Interviewer: The target is the damage-inducible protein DinB from Chloroflexota: MTAEHFRELYEYHFSLNRKLWDELVMPLSKEQFVQDLPYSVGSIRNQCVHMMNIDDRWFSGLRGEEVPGFANPVHYGTREKIRAEWDGVVEKQREYLASLTDEKLETLMGGDEPFRGWRVLQHVLLHGMDHRAQMLAMLNGMGVKTWPQDYALRLMGRI

The starting minibinder is: NPFVFLRIIIDMPRHRLDYVRGERAETSSRRRRRSYSREIELYEGILEDLEELLQVKEDAADGGTEASPATVQSYYDRIARHLR

Predicted complex (target, then binder):
Amino acid sequence: MTAEHFRELYEYHFSLNRKLWDELVMPLSKEQFVQDLPYSVGSIRNQCVHMMNIDDRWFSGLRGEEVPGFANPVHYGTREKIRAEWDGVVEKQREYLASLTDEKLETLMGGDEPFRGWRVLQHVLLHGMDHRAQMLAMLNGMGVKTWPQDYALRLMGRI
Amino acid sequence: NPFVFLRIIIDMPRHRLDYVRGERAETSSRRRRRSYSREIELYEGILEDLEELLQVKEDAADGGTEASPATVQSYYDRIARHLR
Repeated sequence: MTAEHFRELYEYHFSLNRKLWDELVMPLSKEQFVQDLPYSVGSIRNQCVHMMNIDDRWFSGLRGEEVPGFANPVHYGTREKIRAEWDGVVEKQREYLASLTDEKLETLMGGDEPFRGWRVLQHVLLHGMDHRAQMLAMLNGMGVKTWPQDYALRLMGRI
Repeated sequence: NPFVFLRIIIDMPRHRLDYVRGERAETSSRRRRRSYSREIELYEGILEDLEELLQVKEDAADGGTEASPATVQSYYDRIARHLR
């Protein structure tokens, strides 16, 4: 895979995260947003904070910056706060991806196997898909009308 | 910092263990307590193997070398056995 292939995959990742946020998370009642579910990371709020935080932690590692600690969802009293911080995380990710080279993909990140740049980038994509799928299942269980996440639909220009 | 991504991975079961231990202490449900205890045992085993792997890698780096692929693979096999 090339750096350009990863830039394309990450635009899908960002687009699907934003579509899920705008269409299915923002319209939730506060009760639905914070409803604790005894699976994975808990509420929809916890899922959103977790997705943002894990993207931030892994990309901070890729940039050679200090890796932030775990974010506590309790400190995110509003969806607006989450979105504003998540927008900042995405902006930094886009900056990193814009400068990404094919050589960097084969570089041992942190000087350690198996953490070549392409493998770290792939992990973040897979992690995001996993949590979006969890959120879609949770939302469906709440009676929210959902949609399929499907990379083939992206390739056909449908999403 | 060397091994930053292995440290990121190690942080995940550490964080999960802190949470699950708290939940186990608070629940009155015998069924939930057993489920939490199984999860704790699983992640304690994984964490122990990951921490040993990190130590082996740090020791090799301090000696100016790398942990052998066979040694690293043996830890991956130990971790995989926990997940069965």

Every structure and effect on binding here is a computational prediction, not a measurement.

What happens with F5A+R16N?

Designer: The binder's F5 lies against target W58, G61, L62, M109, F115 and V120, while its R16 hydrogen-bonds to the target's S40 backbone. Predicted affinity falls. Alanine keeps only W58 and F115, and asparagine loses the bond. Both are probably too short, despite small gains elsewhere.

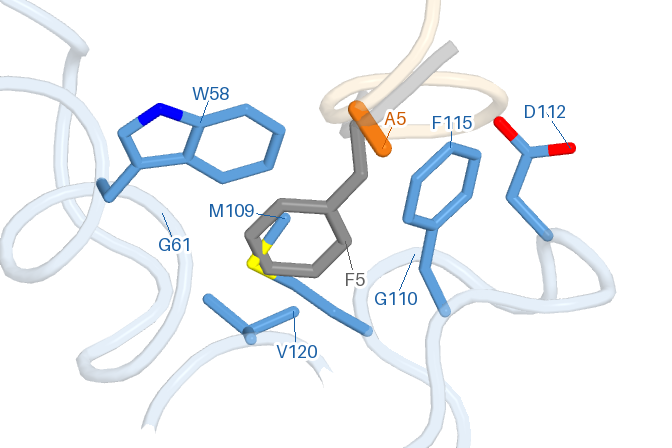
F5A near target W58, M109 and F115, with the old side chain gray, the new one orange and target residues blue. In every panel, a dashed line is a polar contact in that particular model; some don't hold up in repeat predictions, and the text doesn't count them.

Interviewer: Next, L6A+I8Y+M12Q?

Designer: On the binder's first helix, L6 grazes target D112 and F115, I8 touches W58 and V67, and M12 meets I54 and F70. The design badly underperforms in silico, with no reliable docked position. Changing three hydrophobic residues together may disrupt that face.

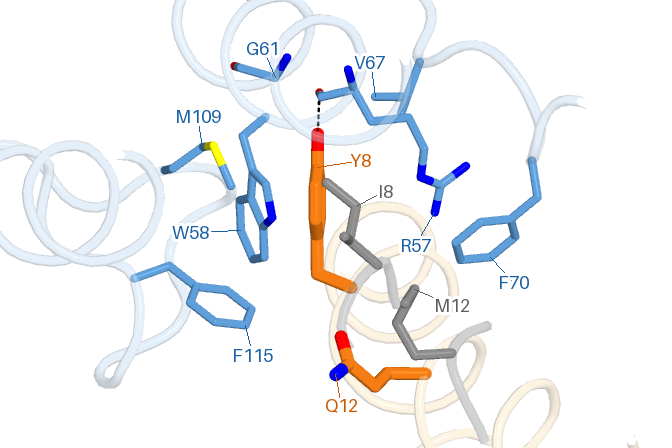
I8Y and M12Q near target W58, V67 and F70.

Interviewer: How about F3Y+L6F+K57R?

Designer: F3, in the opening loop, rests on target D112, which also forms a salt bridge with K57 on the second helix. L6 makes only glancing contact. Predicted binding is weaker. Arginine keeps the bridge, but neither new ring touches the target steadily, which may explain the drop.

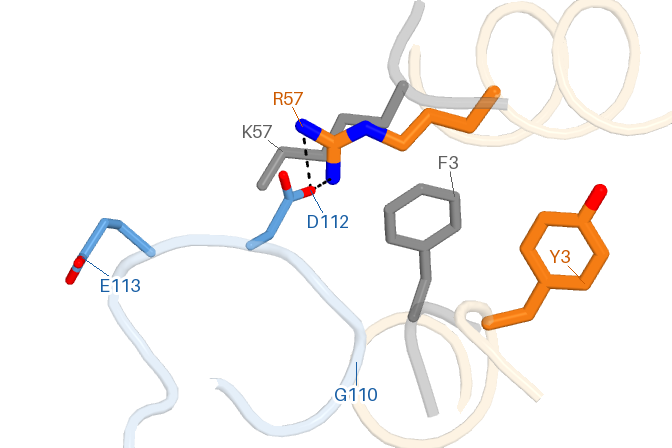
K57R and F3Y near target D112 and E113.

Interviewer: And I9L+M12E+K57L?

Designer: I9 sits against target W58 and F115, M12 against I54 and F70, and K57 pairs with D112. Predicted affinity is essentially unchanged, so the starting design stays. Leucine 9 packs loosely and the salt bridge goes, but glutamate keeps methionine's partners and hydrogen-bonds to W58. Gains and losses may cancel.

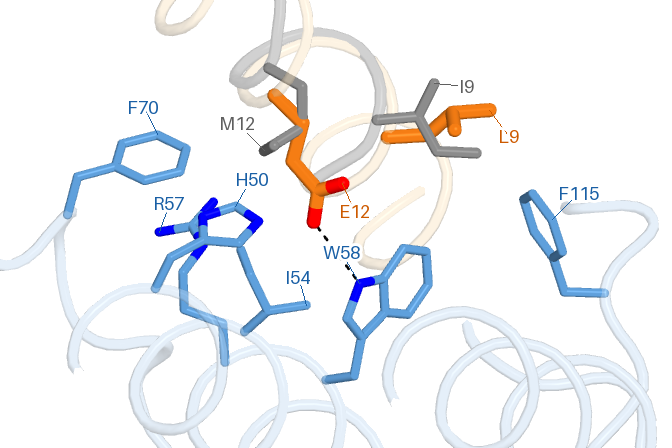
M12E and I9L near target I54, W58, F70 and F115.

Interviewer: What does F3N+M12V do?

Designer: It replaces the ring on target D112 and the methionine on I54 and F70. Predicted affinity decreases. Asparagine has no steady partner, and valine, probably too short, only brushes F70. The binder also shifts, losing its bond to target S40.

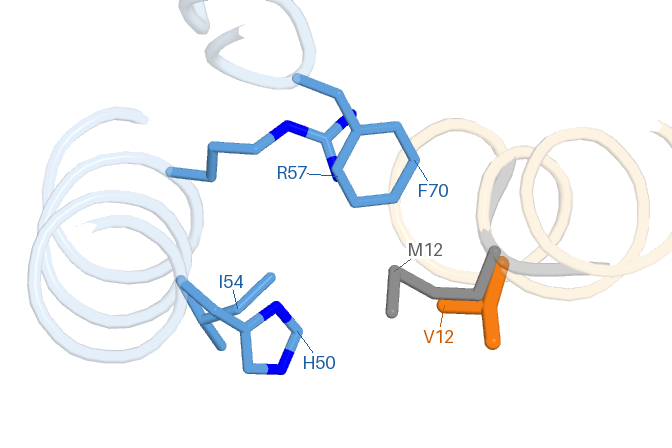
M12V near target I54 and F70.

Interviewer: What about K57H+Y76V?

Designer: K57 bridges to target D112, and Y76, on the third helix, skims E113 and P114. Predicted affinity falls sharply, and no dependable complex emerges. Both edits may loosen the hold on that target loop, though the bridge was lost earlier without a net cost.

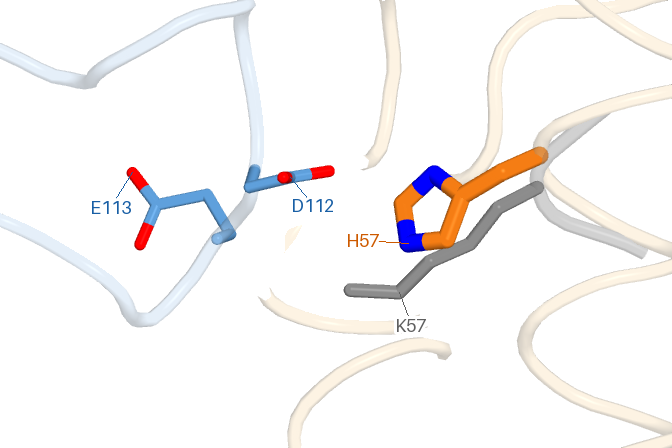
K57H near target D112 and E113.

Interviewer: Then I8S+K57R?

Designer: I8 covers target W58 and V67, and K57 pairs with D112. This is predicted to diminish binding greatly, leaving the binder's placement uncertain. Arginine preserved the bridge before, so I suspect the small, polar serine, which offers little to a hydrophobic patch.

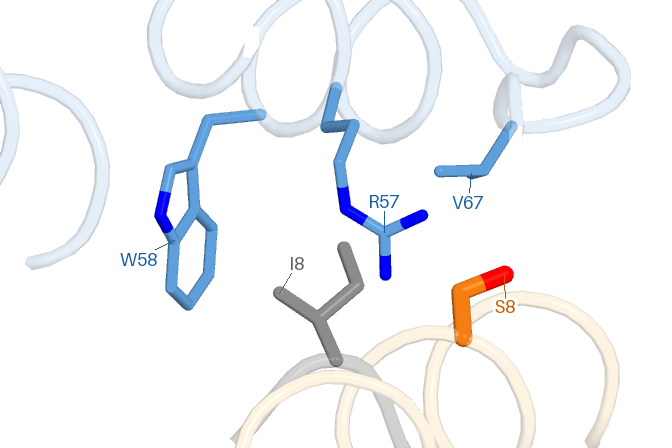
I8S near target R57, W58 and V67.

Interviewer: How does F3W+V4L+K57F fare?

Designer: F3 and K57 both contact target D112, while V4 lightly touches V67 and G110. Predicted binding is far weaker, with no trustworthy pose. Added bulk might crowd the interface, but no contacts are available to confirm that.

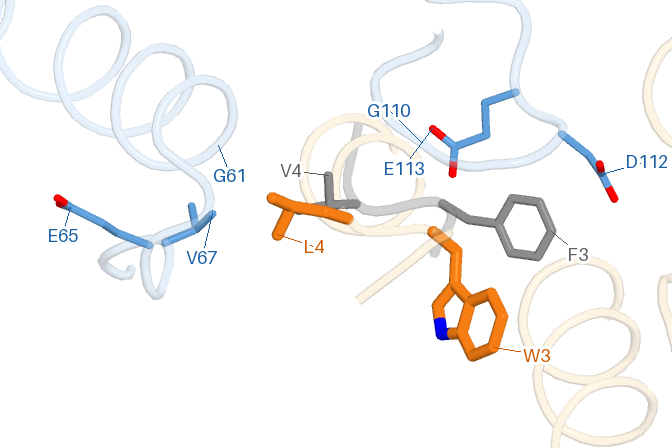
V4L and F3W near target V67, G110 and D112.

Interviewer: And P2K+F5Y+I9F?

Designer: P2 has no steady partner, F5 fills the hydrophobic patch around target W58 and F115, and I9 touches both those rings. The variant underperforms in silico. Lysine stays unengaged, while tyrosine keeps F5's contacts and hydrogen-bonds to the G61 and L62 backbone. Phenylalanine 9 loses W58, which, or the cost of burying a hydroxyl, may outweigh those bonds.

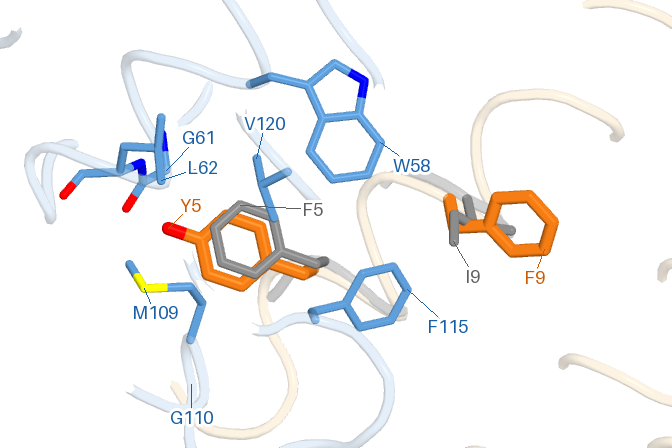
F5Y and I9F near target W58, G61, L62 and F115.

Interviewer: What comes of I8L+R32Y?

Designer: I8 lies on target W58 and V67, while R32, on the second helix, has no lasting contact. Predicted affinity rises, and this becomes the running best. Leucine additionally reaches target R57, and tyrosine settles against P38, as aromatic rings often do with proline. The binder's Y19 gains a bond to the target's G42 backbone, though F3 loosens from D112. The wider footprint probably helps, but the credit can't be divided.

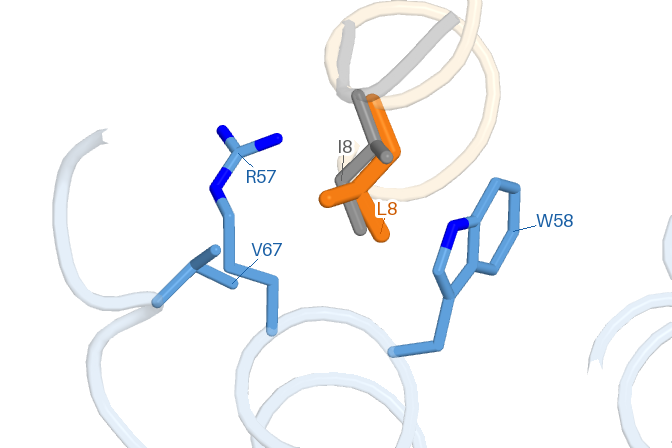
I8L near target R57, W58 and V67.

Interviewer: From that design, D11P+K57Q?

Designer: D11 forms a salt bridge with target R57 and touches F70, while the binder's K57 bridges to D112. Predicted affinity decreases steeply, and the complex becomes uncertain. Both charges are gone, and proline probably distorts the first helix too.

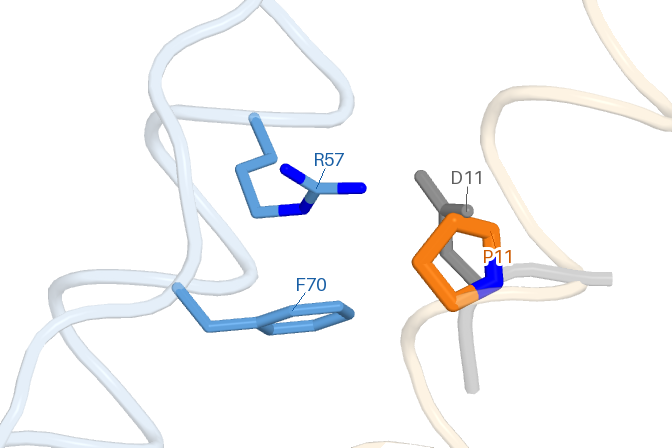
D11P near target R57 and F70.

Interviewer: What about F3Y+R16W+E23K?

Designer: F3 now only grazes target D112, R16 bonds to the S40 backbone, and E23 sits near the similarly charged D36. Predicted binding is weaker than for the running best. Yet tyrosine contacts D112, tryptophan lies on S40 and V41, and lysine bridges to D36. Losing arginine's hydrogen bond may matter, but the contacts don't clearly explain the result.

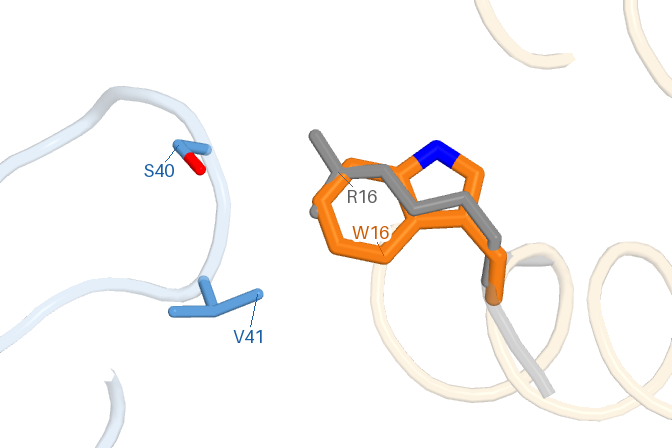
R16W near target S40 and V41.

Interviewer: Next, F3R+K57Y?

Designer: Both old residues face target D112, F3 loosely and K57 through its salt bridge. Predicted affinity falls a long way. Arginine finds no steady partner despite its charge, and tyrosine scarcely reaches D112. A weakened grip on that loop may contribute.

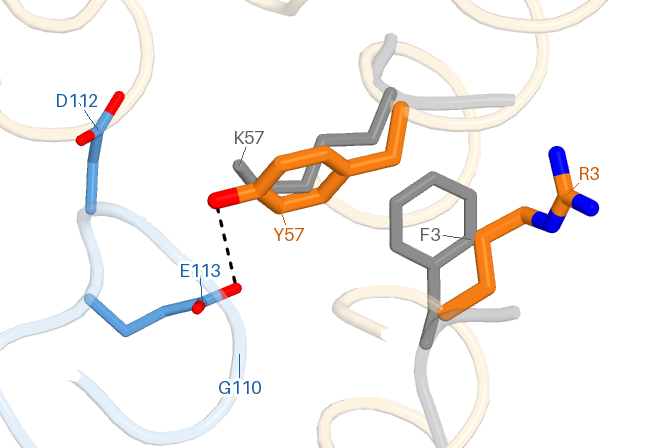
K57Y and F3R near target D112 and E113, with the old binder laid onto the new pose.

Interviewer: And F3N+E23Q+Y76F?

Designer: F3 brushes target D112, E23 neighbors D36, and Y76 now hydrogen-bonds to the E113 backbone. The combination is predicted to diminish binding. Asparagine and glutamine make no lasting contact, and phenylalanine rests on target P114 instead. Losing the hydroxyl's bond may cost more than easing the charge repulsion returns.

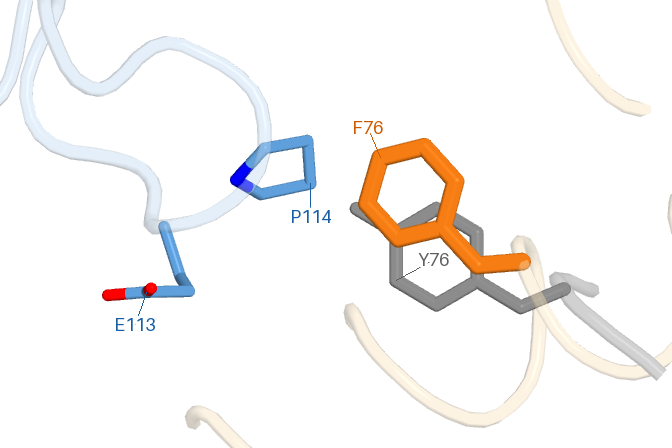
Y76F near target E113 and P114.

Interviewer: What does F5I+D11F do?

Designer: F5 occupies the patch around target W58, and D11 engages R57 and F70. The design underperforms heavily in silico, with no credible pose. Isoleucine probably can't cover the ring's area, and phenylalanine can't supply a salt bridge.

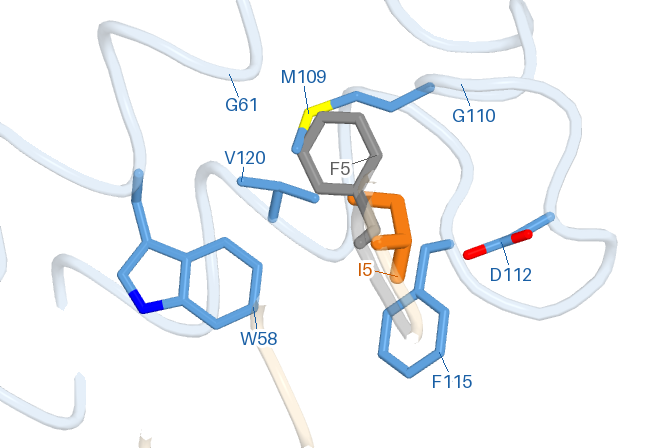
F5I near target W58, M109, F115 and V120.

Interviewer: How about F3W+F5L?

Designer: F3 skims target D112, and F5 spans the same hydrophobic patch. Predicted binding is much weaker. Tryptophan just brushes G110, while leucine keeps W58, M109 and F115 but loses G61, L62 and V120. Incomplete filling is a likely cause, though position 3 changes too.

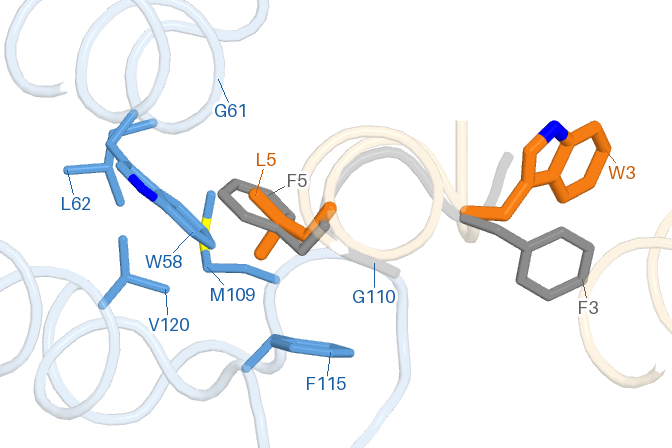
F5L and F3W near target W58, L62, F115 and V120.

Interviewer: What happens with M12E+Y36W+T71V?

Designer: By now M12 only grazes target F70. Y36, on the second helix, lightly touches P38, and T71, on the third, has no steady partner. The design outperforms the running best in silico and replaces it. Glutamate lies along target I54 and F70 and hydrogen-bonds to W58, tryptophan sits more fully on P38, and valine stays unengaged. The binder's F3 regains D112, while L8 loses V67. Glutamate's reach and the larger ring plausibly help, but neither is tested alone.

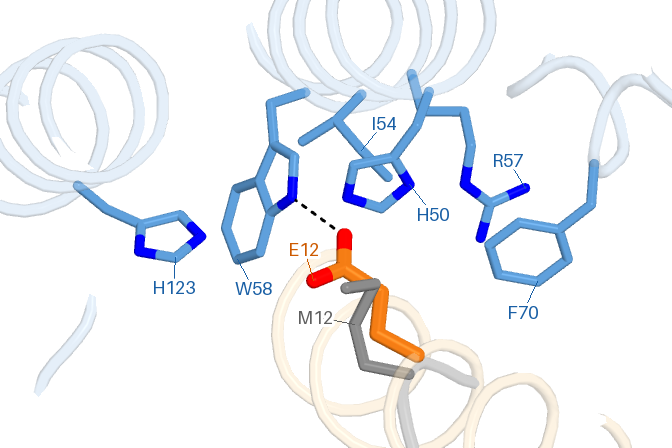
M12E near target I54, W58 and F70.

Interviewer: And on that design, N1S+D11E?

Designer: N1 has no regular contact, and D11 pairs with target R57 while touching F70. Predicted affinity holds about level, so the running best stays. Serine remains unengaged and glutamate keeps both contacts, suggesting that either acid fits.

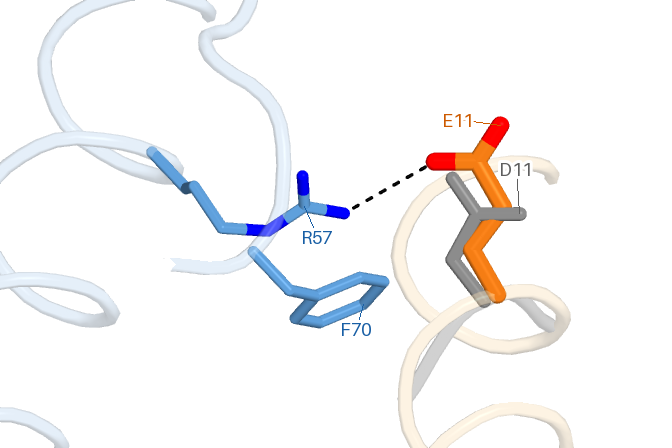
D11E near target R57 and F70.

Interviewer: Which design is best overall?

Designer: The one carrying I8L+M12E+R32Y+Y36W+T71V, with a confidently modelled interface and much stronger predicted binding than the start: NPFVFLRLIIDEPRHRLDYVRGERAETSSRRYRRSWSREIELYEGILEDLEELLQVKEDAADGGTEASPAVVQSYYDRIARHLR

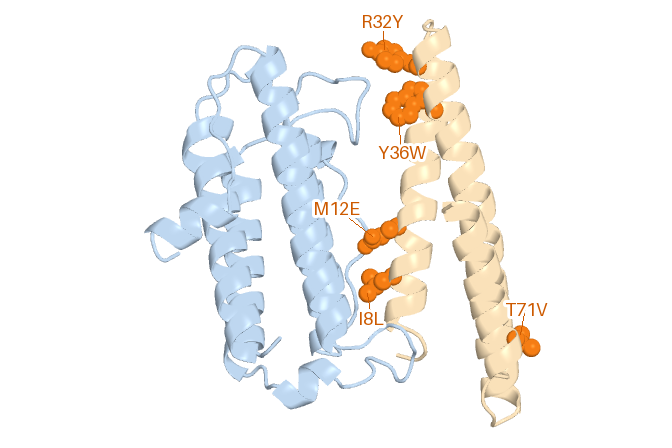
The final complex, with the target pale blue, the binder pale orange and side chains that differ from the start as orange spheres.

Interviewer: What does this target want from a binder?

Designer: The predictions favor a first helix that covers the target's W58 and F115 patch, with phenylalanine at binder position 5, leucine at 8 and isoleucine at 9. They favor an acid at 11 for target R57, and glutamate at 12 to bond to W58. Binder R16 and Y19 hold the target backbone at S40 and G42, and aromatic rings at 32 and 36 cover P38. Keeping F3, K57 and Y76 against the target's D112 loop is also favored, although K57's bridge is not always needed.

The predictions argue against shrinking position 5, serine at 8, and proline or a ring at 11. Extra hydrogen bonds or salt bridges don't guarantee a predicted gain. Since every round combines edits, these preferences for individual positions remain inferences.